An aspartate on a loop of RuvA offers both its backbone and its acidic side chain for hydrogen bonding, and our starting nanobody meets it with a pair of tyrosines. The target, from Bacillota, is a subunit of the Holliday junction branch migration complex. Every structure and outcome here comes from computation, with nothing measured in the lab.

The target sequence: MYAYIRGKVVSRQTDFIILDNQGIGYKIQAAPALLERFPGRGEEAVIHTHFYVREDTQALFGFPSAEELNMFELLLTVSGIGPKVASAIVGAMSPSHFALAVITGDIKTLTGIRGIGRKGAERMILELRDKLKGTDVPAASAGGSFADAIGTGSQSEAINALMVLGYSGSEAAKAVTAVYTPECGLEDLIRQALRHLSR

The starting nanobody: EVQLQESGGGLVQAGGSLRLSCAASGSISRAIYLGWYRQAPGKQREVVAVILLFTLELYVDSVKGRFTISRDNAKNTVYLQMNSLKPEDTAVYYCNVRLYSGGVTDEWGKGTLVTVSS

Modelled complex:
């Protein structure tokens, strides 16, 4: 509903800020670390917002940038992550640092955030990597475990199909990588990879 | 469904520069993956540069320091600034976008040819 709110800062508390926009005081929840990045009382601010609505809850969550808002909204799609935990993650690390933690499988960095245990961090990485499955990432930048985890889409489906047929994961991955083109459909990719493997 | 159209390819001398554009027919602000790929004649397509999870830029080693991926969400456009071009950069360049809004949607452009002469 509200993409952003522009207004004067009326009040800044531990976990929310109030913006006045032409006589309407918007109460906006934000992580304490993000609140420090907003202007002080009496100054104008533009806050990127998510209007969180459930049957018994309505709240605005605020972020200094669109990228941080996008990160928050992506985190809400992860099982077991509610708006308070998602806001805390965005307050604890930049979107780039978070993305790097996901692609490198950095459990330790994620568990350093209050409210996130080892199992929660593992689920977060797994679910977010799953959304990136089938994309290609420059191998030198991604690290080995990330490349293994996100070789999904038609390539991953083909690799999984070859493993069902009895090939090892490494045999399947080498064959699929060797024959993959963006124009290949899944069936053609499997057929060409099988031909490659039978050589 | 978002459609992608690349432009900015052409013939350029080695050491020159080009900027590729990938115009989207819809919003890319929530794209979780923005990528540039290239395919030289007789070679496999390879990823060149990506933006992951809104902000993380990654590059293949052969283009680090020479190429820069960027985006302008207001114009729904992804860019690839290519500097210090080499003959081995000659390829058809494709853009790819992955959107997530309740489901995953991958979109690909048609490609634009870049030829780098000696």
């Amino acid at each position: 509903m509200y993409a952003y709110i522009r207004g004067k800062v009326v009040s800044r508390q531990t976990d929310f800020i109030i913006l006045d926009n032409q006589g309407i005081g918007y109460k906006i929840q934000a992580a304490p670390a993000l609140l420090e990045r907003f202007p002080g009382r009496g100054e104008e601010a533009v806050i990127h917002t998510h209007f969180y609505v459930r049957e018994d809850t309505q709240a605005l969550f605020g972020f200094p940038s669109a990228e941080e808002l996008n990160m928050f909204e992506l985190l809400l799609t992860v099982s077991g992550i509610g708006p308070k935990v998602a806001s805390a993650i965005v307050g604890a690390m930049s979107p780039s640092h978070f993305a790097l933690a996901v692609i490198t499988g950095d459990i330790k960095t994620l568990t350093g955030i209050r409210g996130i245990g080892r199992k929660g961090a593992e689920r977060m990485i797994l679910e977010l990597r799953d959304k990136l499955k089938g994309t290609d990432v420059p191998a030198a930048s991604a690290g080995g475990s990330f490349a293994d985890a996100i070789g999904t889409g038609s390539q991953s489906e083909a690799i999984n199909a070859l493993m069902v047929l009895g090939y090892s994961g490494s045999e399947a991955a080498k064959a699929v990588t060797a024959v993959y083109t963006p124009e290949c459909g899944l069936e053609d990719l499997i057929r060409q990879a099988l031909r490659h493997l039978s050589r | 469904e978002v459609q992608l159209q690349e432009s900015g390819g052409g013939l350029v001398q080695a050491g020159g520069s080009l900027r590729l554009s990938c115009a989207a027919s819809g919003s890319i602000s929530r794209a979780i993956y923005l990528g540039w790929y290239r395919q030289a004649p007789g070679k496999q397509r390879e990823v060149v540069a990506v933006i992951l999870l809104f902000t993380l830029e990654l590059y293949v080693d052969s283009v680090k320091g020479r190429f820069t991926i960027s985006r302008d969400n207001a114009k729904n456009t992804v860019y690839l600034q290519m500097n210090s071009l080499k003959p081995e950069d000659t390829a058809v360049y494709y853009c790819n976008v992955r959107l997530y809004s309740g489901g995953v949607t991958d979109e690909w452009g048609k490609g634009t040819l870049v030829t780098v002469s000696s």

Numbering runs sequentially along each chain, with no antibody scheme. The aspartate is target D136, and the tyrosines are binder Y33 and Y37. Nearby, the binder's CDR2 lies against a largely hydrophobic helical surface that includes target L74, A99, V102 and L132, while CDR1 reaches the polar target residues N70 and E73. Each mutant is built on the current lead and compared with it.

What's the call on S29R, A31S and L53F: keep, cut or indifferent? Keep: predicted binding improves, and this becomes the current lead. Binder F53 retains the leucine's contacts with target A99, V102 and L132 and adds L74, I103 and L128. Binder R29 gains a salt bridge to target E73, while binder position 31 remains without a steady partner. Fuller packing and charge pairing could both contribute.

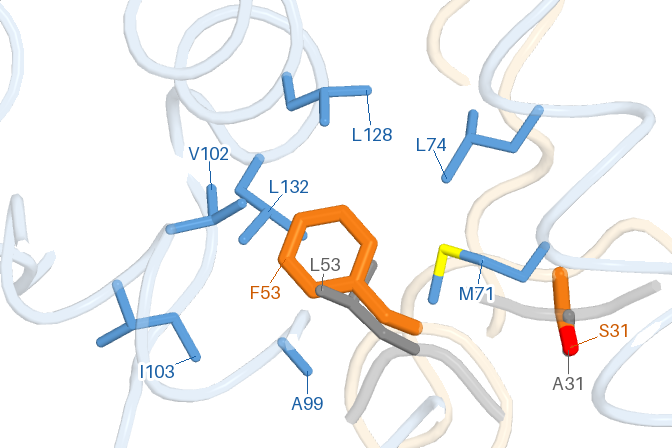
L53F and A31S, with old side chains in gray, new ones in orange and target residues, including L74, V102 and L132, in blue. These views use one predicted model apiece and draw its polar contacts as dashes; the description keeps to bonds found in a majority of the models.

If the current lead acquires R29S, L52P and L58E, which way does binding move? Sharply downward, most likely, and no reliable pose emerges. The mutations remove the arginine paired with target E73 and the leucines touching target I103, V137 and P138. Proline may also distort CDR2, though the effects can't be separated.

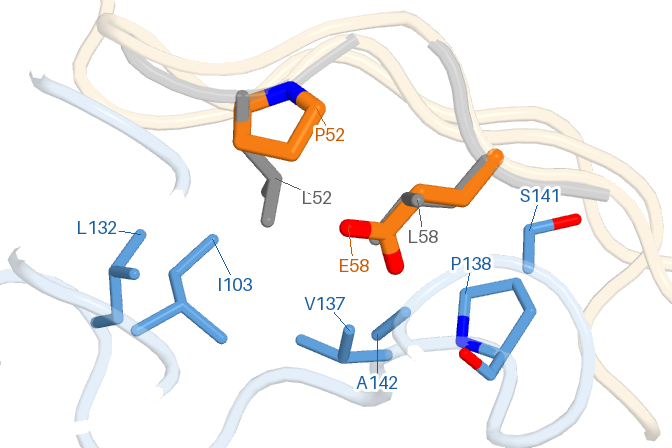
L58E and L52P, overlaid on the earlier pose beside target I103, V137 and P138.

Is the mutant with L34D and F54Q going to bind worse? No, it is predicted to bind better, and both mutations carry forward. Binder F54 lies against target N70, M71 and L74, whereas Q54 concentrates on N70 and hydrogen bonds to it. An amide plausibly suits that polar spot. Binder position 34 has no lasting target contact before or after, but an indirect contribution remains possible.

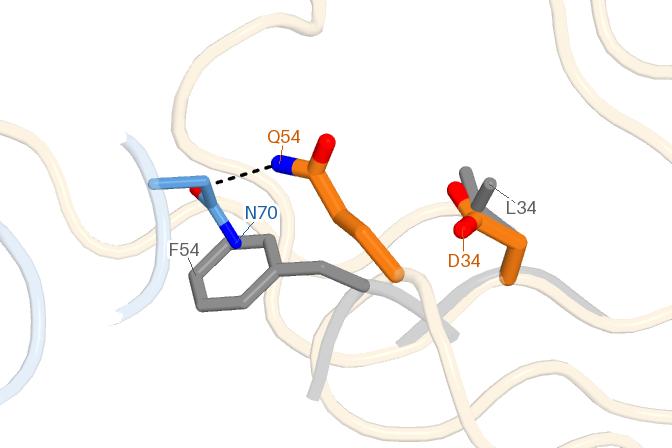
F54Q and L34D with target N70, the old binder overlaid on the new pose.

Is binding lost with R98W? Yes, predicted binding falls steeply, and the mutant can't be placed with confidence. Binder R98 hydrogen bonds to the backbone of target K131 and K133 and rests against T135. Arginine's flexible reach and multiple donors probably suit this helix end in a way a rigid indole can't match.

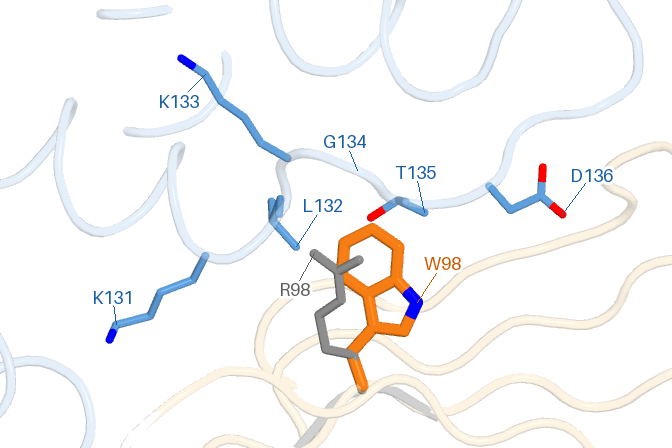
R98W, superimposed on the earlier pose near target K131, K133 and T135.

Do I32L, F53I and L56P add up to an improvement? No, they bring a large predicted regression, with the pose left uncertain. In the current lead, binder I32 touches target K131, F53 nestles among target L74, A99, V102, L128 and L132, and L56 covers target A99, L100 and I103. Losing the ring and introducing a proline may undo much of that packing.

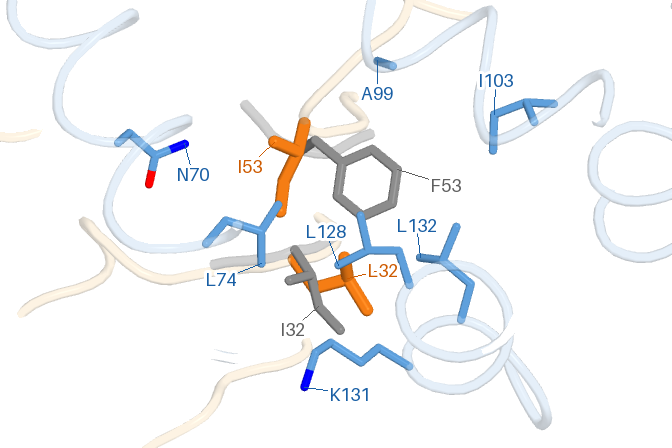
F53I and I32L, placed on the earlier pose with target L74, L128, K131 and L132.

How does Y33G with R98Y rate: helps, hurts or neutral? It hurts badly in the prediction, which finds no convincing complex. Glycine removes the binder ring that rests on target L132 and T135, and tyrosine replaces the arginine bonded to the target's K131 and K133 backbone. Either could loosen the hold on this stretch.

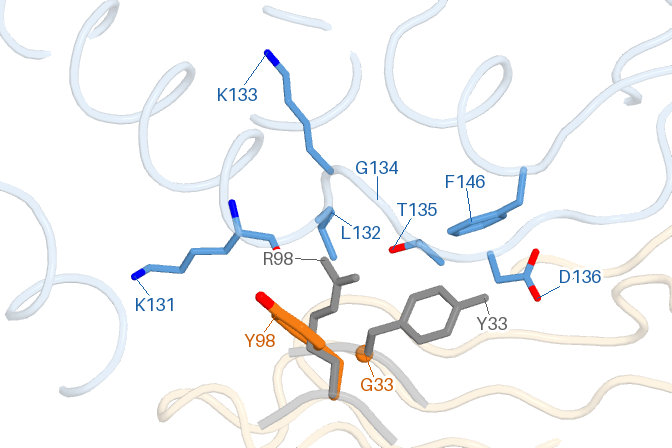
R98Y and Y33G, overlaid on the earlier pose along target K131 through D136.

Keep, cut or indifferent on F53L alone? Cut: computed binding is far worse. Leucine still reaches target L74, A99 and L132 and picks up F98, but loses V102 and L128. Binder Y33 and L52 also lose touch with target L132. This isolates position 53, where the larger ring appears to fill the pocket and support its neighbors.

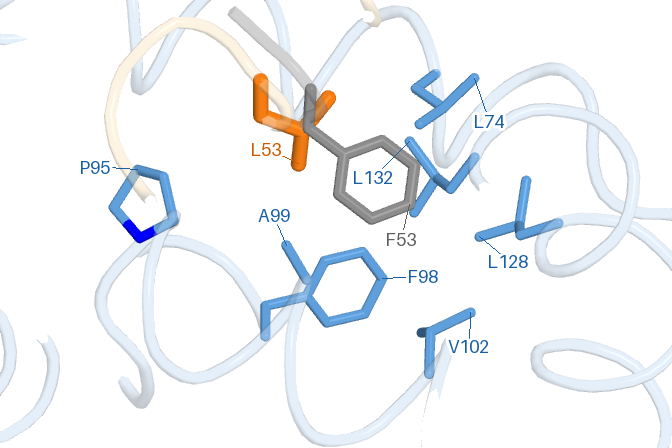
F53L among target L74, F98, A99, V102, L128 and L132.

Suppose the current lead takes on F53Y: where does binding go? Probably nowhere, so the current lead keeps its phenylalanine. Tyrosine preserves the pocket contacts and adds a hydrogen bond to the backbone of target L128, while binder V104 loses contact with target K131. The pocket seems to accept either ring, and the new bond may only repay the cost of burying a hydroxyl.

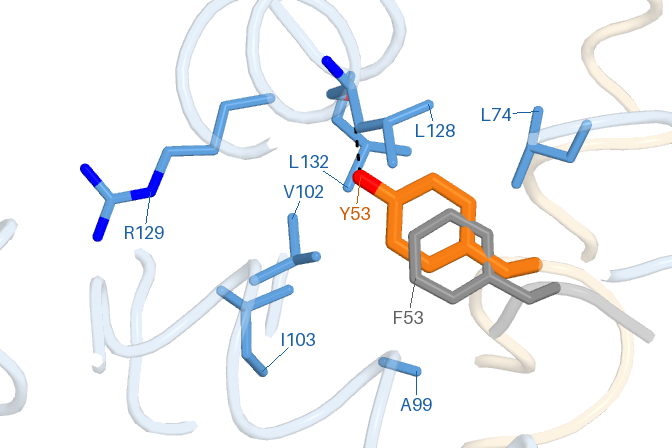
F53Y surrounded by target L74, A99, V102, L128 and L132.

Will the mutant with R29N, I32Q and T55L bind worse? Yes, it is expected to be much worse. Binder N29 drops the salt bridge to target E73, though binder Q32 still touches target K131. Binder L55 trades threonine's hydrogen bonds with target E67 and S96 for new packing against M71 and A99. The extra hydrophobic contact may be poor compensation for the lost polar bonds.

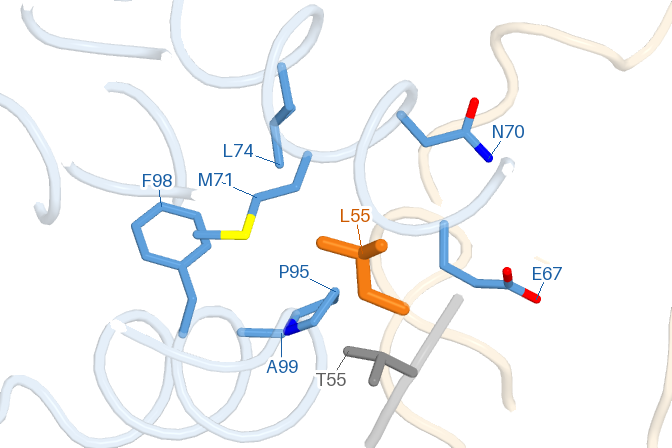
T55L beside target E67, M71, P95 and A99.

Is binding lost with Q54M? No, the prediction is a gain, and this mutant becomes the current lead. Methionine gives up the hydrogen bond to target N70 but stays against that residue and extends to A66 and E67. Its flexible chain probably fits well along the helix. Meanwhile, binder R30 takes over from R29 in the salt bridge to target E73, and the backbone of binder S31 bonds to target N70.

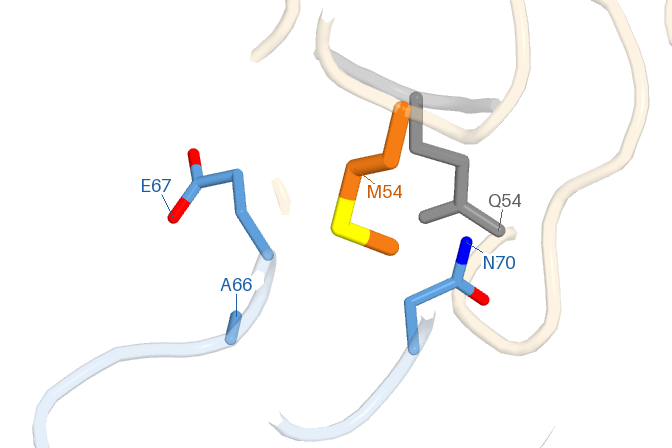
Q54M alongside target A66, E67 and N70.

Is L56R with Y100S an improvement? No, predicted binding is far poorer, with no dependable pose. Binder L56 sits on target A99 and L100, a nonpolar patch unlikely to welcome a charge. Binder Y100 lies across target E73, L74 and T77 and hydrogen bonds to N70, a span serine is probably too small to cover.

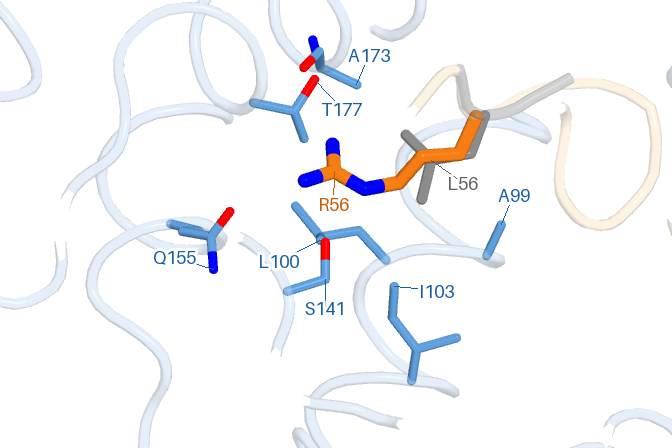
L56R, superimposed on the earlier pose near target A99, L100 and I103.

Do Y33F, L52I and F53L help, hurt or make no difference? They hurt modelled binding considerably. Without its hydroxyl, binder residue 33 loses the bond to the target's D136 backbone. Binder I52 only grazes the surface that leucine covers, and binder L53 falls short of target L128. F53L is already costly alone, so the share of the other two is unclear.

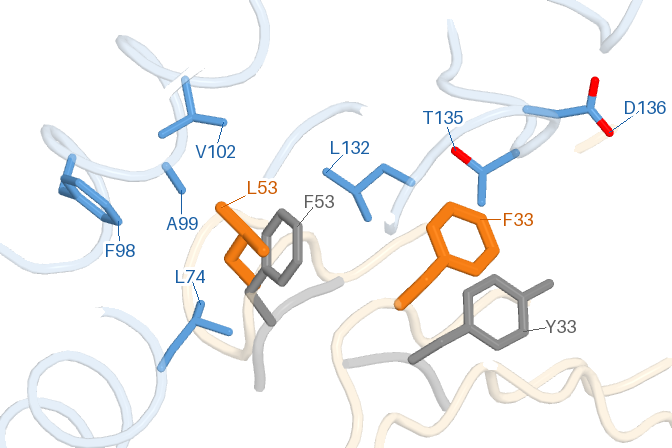
F53L and Y33F with target L74, V102, L132, T135 and D136.

What about M54F: keep, cut or indifferent? Cut: predicted binding worsens. The ring returns to target M71 and L74, keeping N70 but leaving A66 and E67. Binder S31 and F53 lose their backbone bonds to target N70, and the salt bridge with target E73 passes back to binder R29. The bulkier side chain may disturb the arrangement around that asparagine.

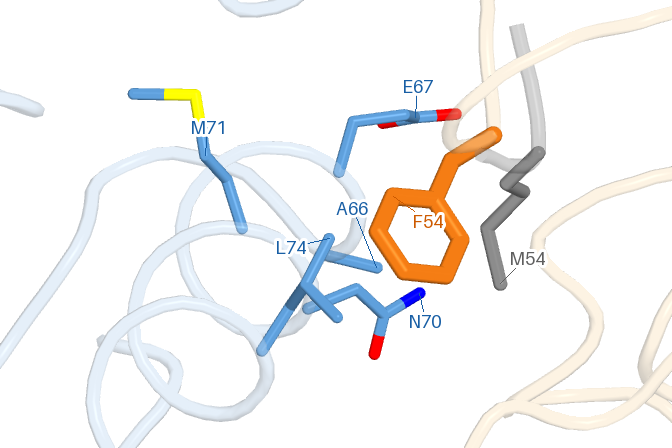
M54F next to target A66, E67, N70, M71 and L74.

With R30E, I32K and F53L, which direction would binding take? Far downward, most likely, and the binder's placement is uncertain. R30E puts a negative charge where the binder pairs with target E73, and I32K brings a positive one near target K131. Both could repel, on top of the loss of the ring at binder position 53.

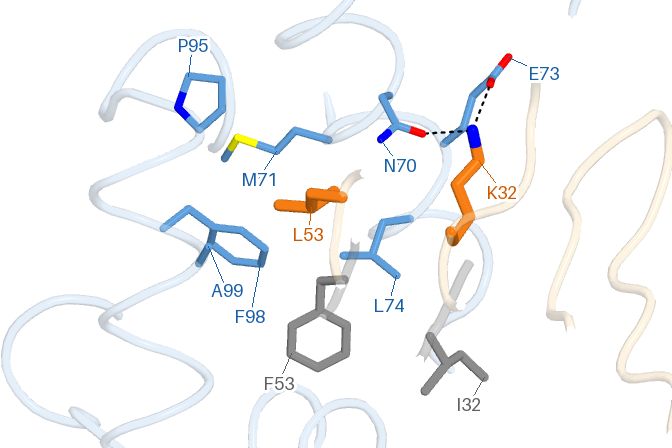
F53L and I32K with target N70, E73, L74 and A99.

Is the mutant carrying Y33H, M54H and R98Q going to bind worse? Yes, by a wide predicted margin, and the pose shifts. Binder H33 keeps only target T135, and binder H54 only target N70. Binder Q98 bonds to target T135 instead of the K131 and K133 backbone. Contacts thin out at both the helix and the loop, so no single mutation takes the blame.

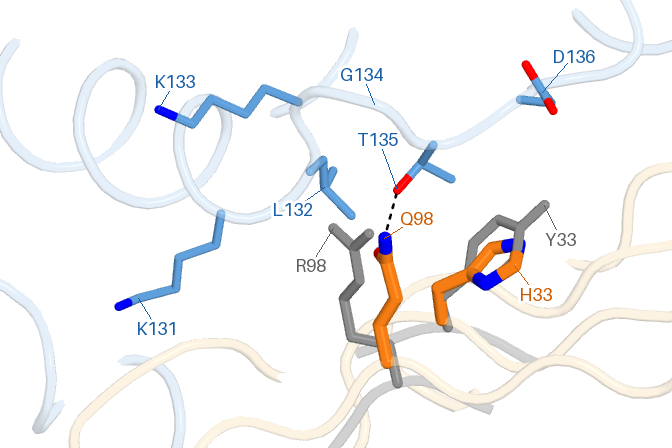
R98Q and Y33H beside target K131 through D136.

Does binding suffer with T55L and Y100S? Yes, computed binding declines heavily. Binder L55 touches more of the target but forfeits the hydrogen bond to target S96. Binder S100 keeps none of tyrosine's contacts with target N70, E73, L74 and T77, and the nanobody changes position. Added bulk in one place apparently can't offset those losses.

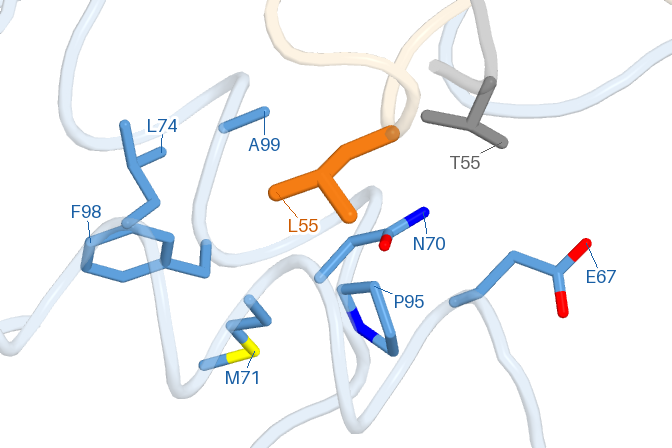
T55L among target E67, N70, M71, P95 and A99.

Do R29L, F53S and L56G improve binding? No, they are a major predicted setback and yield no trustworthy pose. Binder R29 only brushes target N70 in the current lead. The likelier damage comes from shrinking binder F53 and L56, which together cover the hydrophobic surface around target A99.

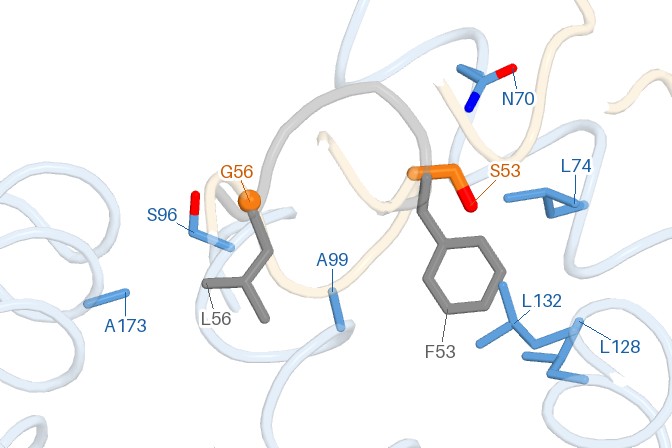
F53S and L56G, placed on the earlier pose near target L74, A99, L128 and L132.

How do R30H, L52I and R98Y rate: helpful, harmful or neutral? Very harmful to predicted binding. Binder H30 scarcely reaches target E73, so the salt bridge is gone, and binder I52 merely skims target I103, L132 and V137. Binder Y98 bonds to the backbone of target G134 in place of K131 and K133. Each change could contribute.

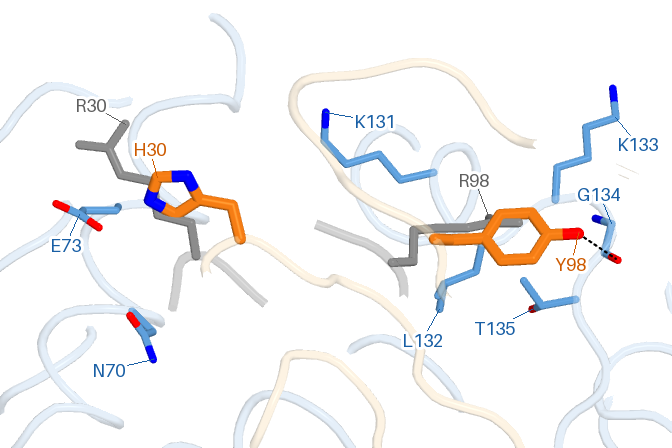
R98Y and R30H with target E73, K131, K133, G134 and T135.

The best design overall is the one that emerges from Q54M. It differs from the start by S29R, A31S, L34D, L53F and F54M, and is predicted to bind far better, with a confidently modelled interface.

Its sequence: EVQLQESGGGLVQAGGSLRLSCAASGSIRRSIYDGWYRQAPGKQREVVAVILFMTLELYVDSVKGRFTISRDNAKNTVYLQMNSLKPEDTAVYYCNVRLYSGGVTDEWGKGTLVTVSS

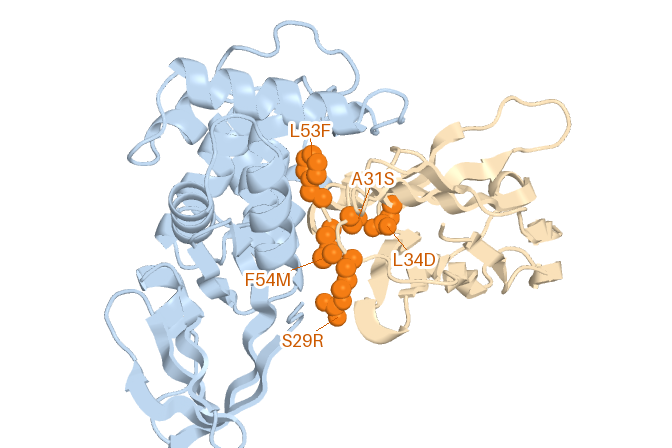
The whole final complex, with the target in pale blue, the binder in pale orange and side chains that differ from the start as orange spheres.

So what does RuvA want from a binder? The clearest preferences come from single mutations. At binder position 53, the predictions favor an aromatic ring for the pocket lined by target L74, A99, V102, L128 and L132, with phenylalanine and tyrosine about equal and leucine far behind. At binder 54 they favor methionine, lying along target A66, E67 and N70, over glutamine or phenylalanine. At binder 98 they strongly favor arginine, bonded to the target's K131 and K133 backbone, over tryptophan.

The remaining evidence comes from combined mutations and modelled contacts, so it is softer. It favors binder tyrosines at 33 and 37 for target D136, another at 100 for the helix around target L74, and leucines at binder 52 and 56 for the hydrophobic surface. It also supports a hydrogen-bonding threonine at binder 55 for target S96 and a CDR1 arginine near target E73. The predictions disfavor mutants that put proline or new charges into the hydrophobic part of CDR2, set like charges face to face, or cut large contact residues down to serine or glycine.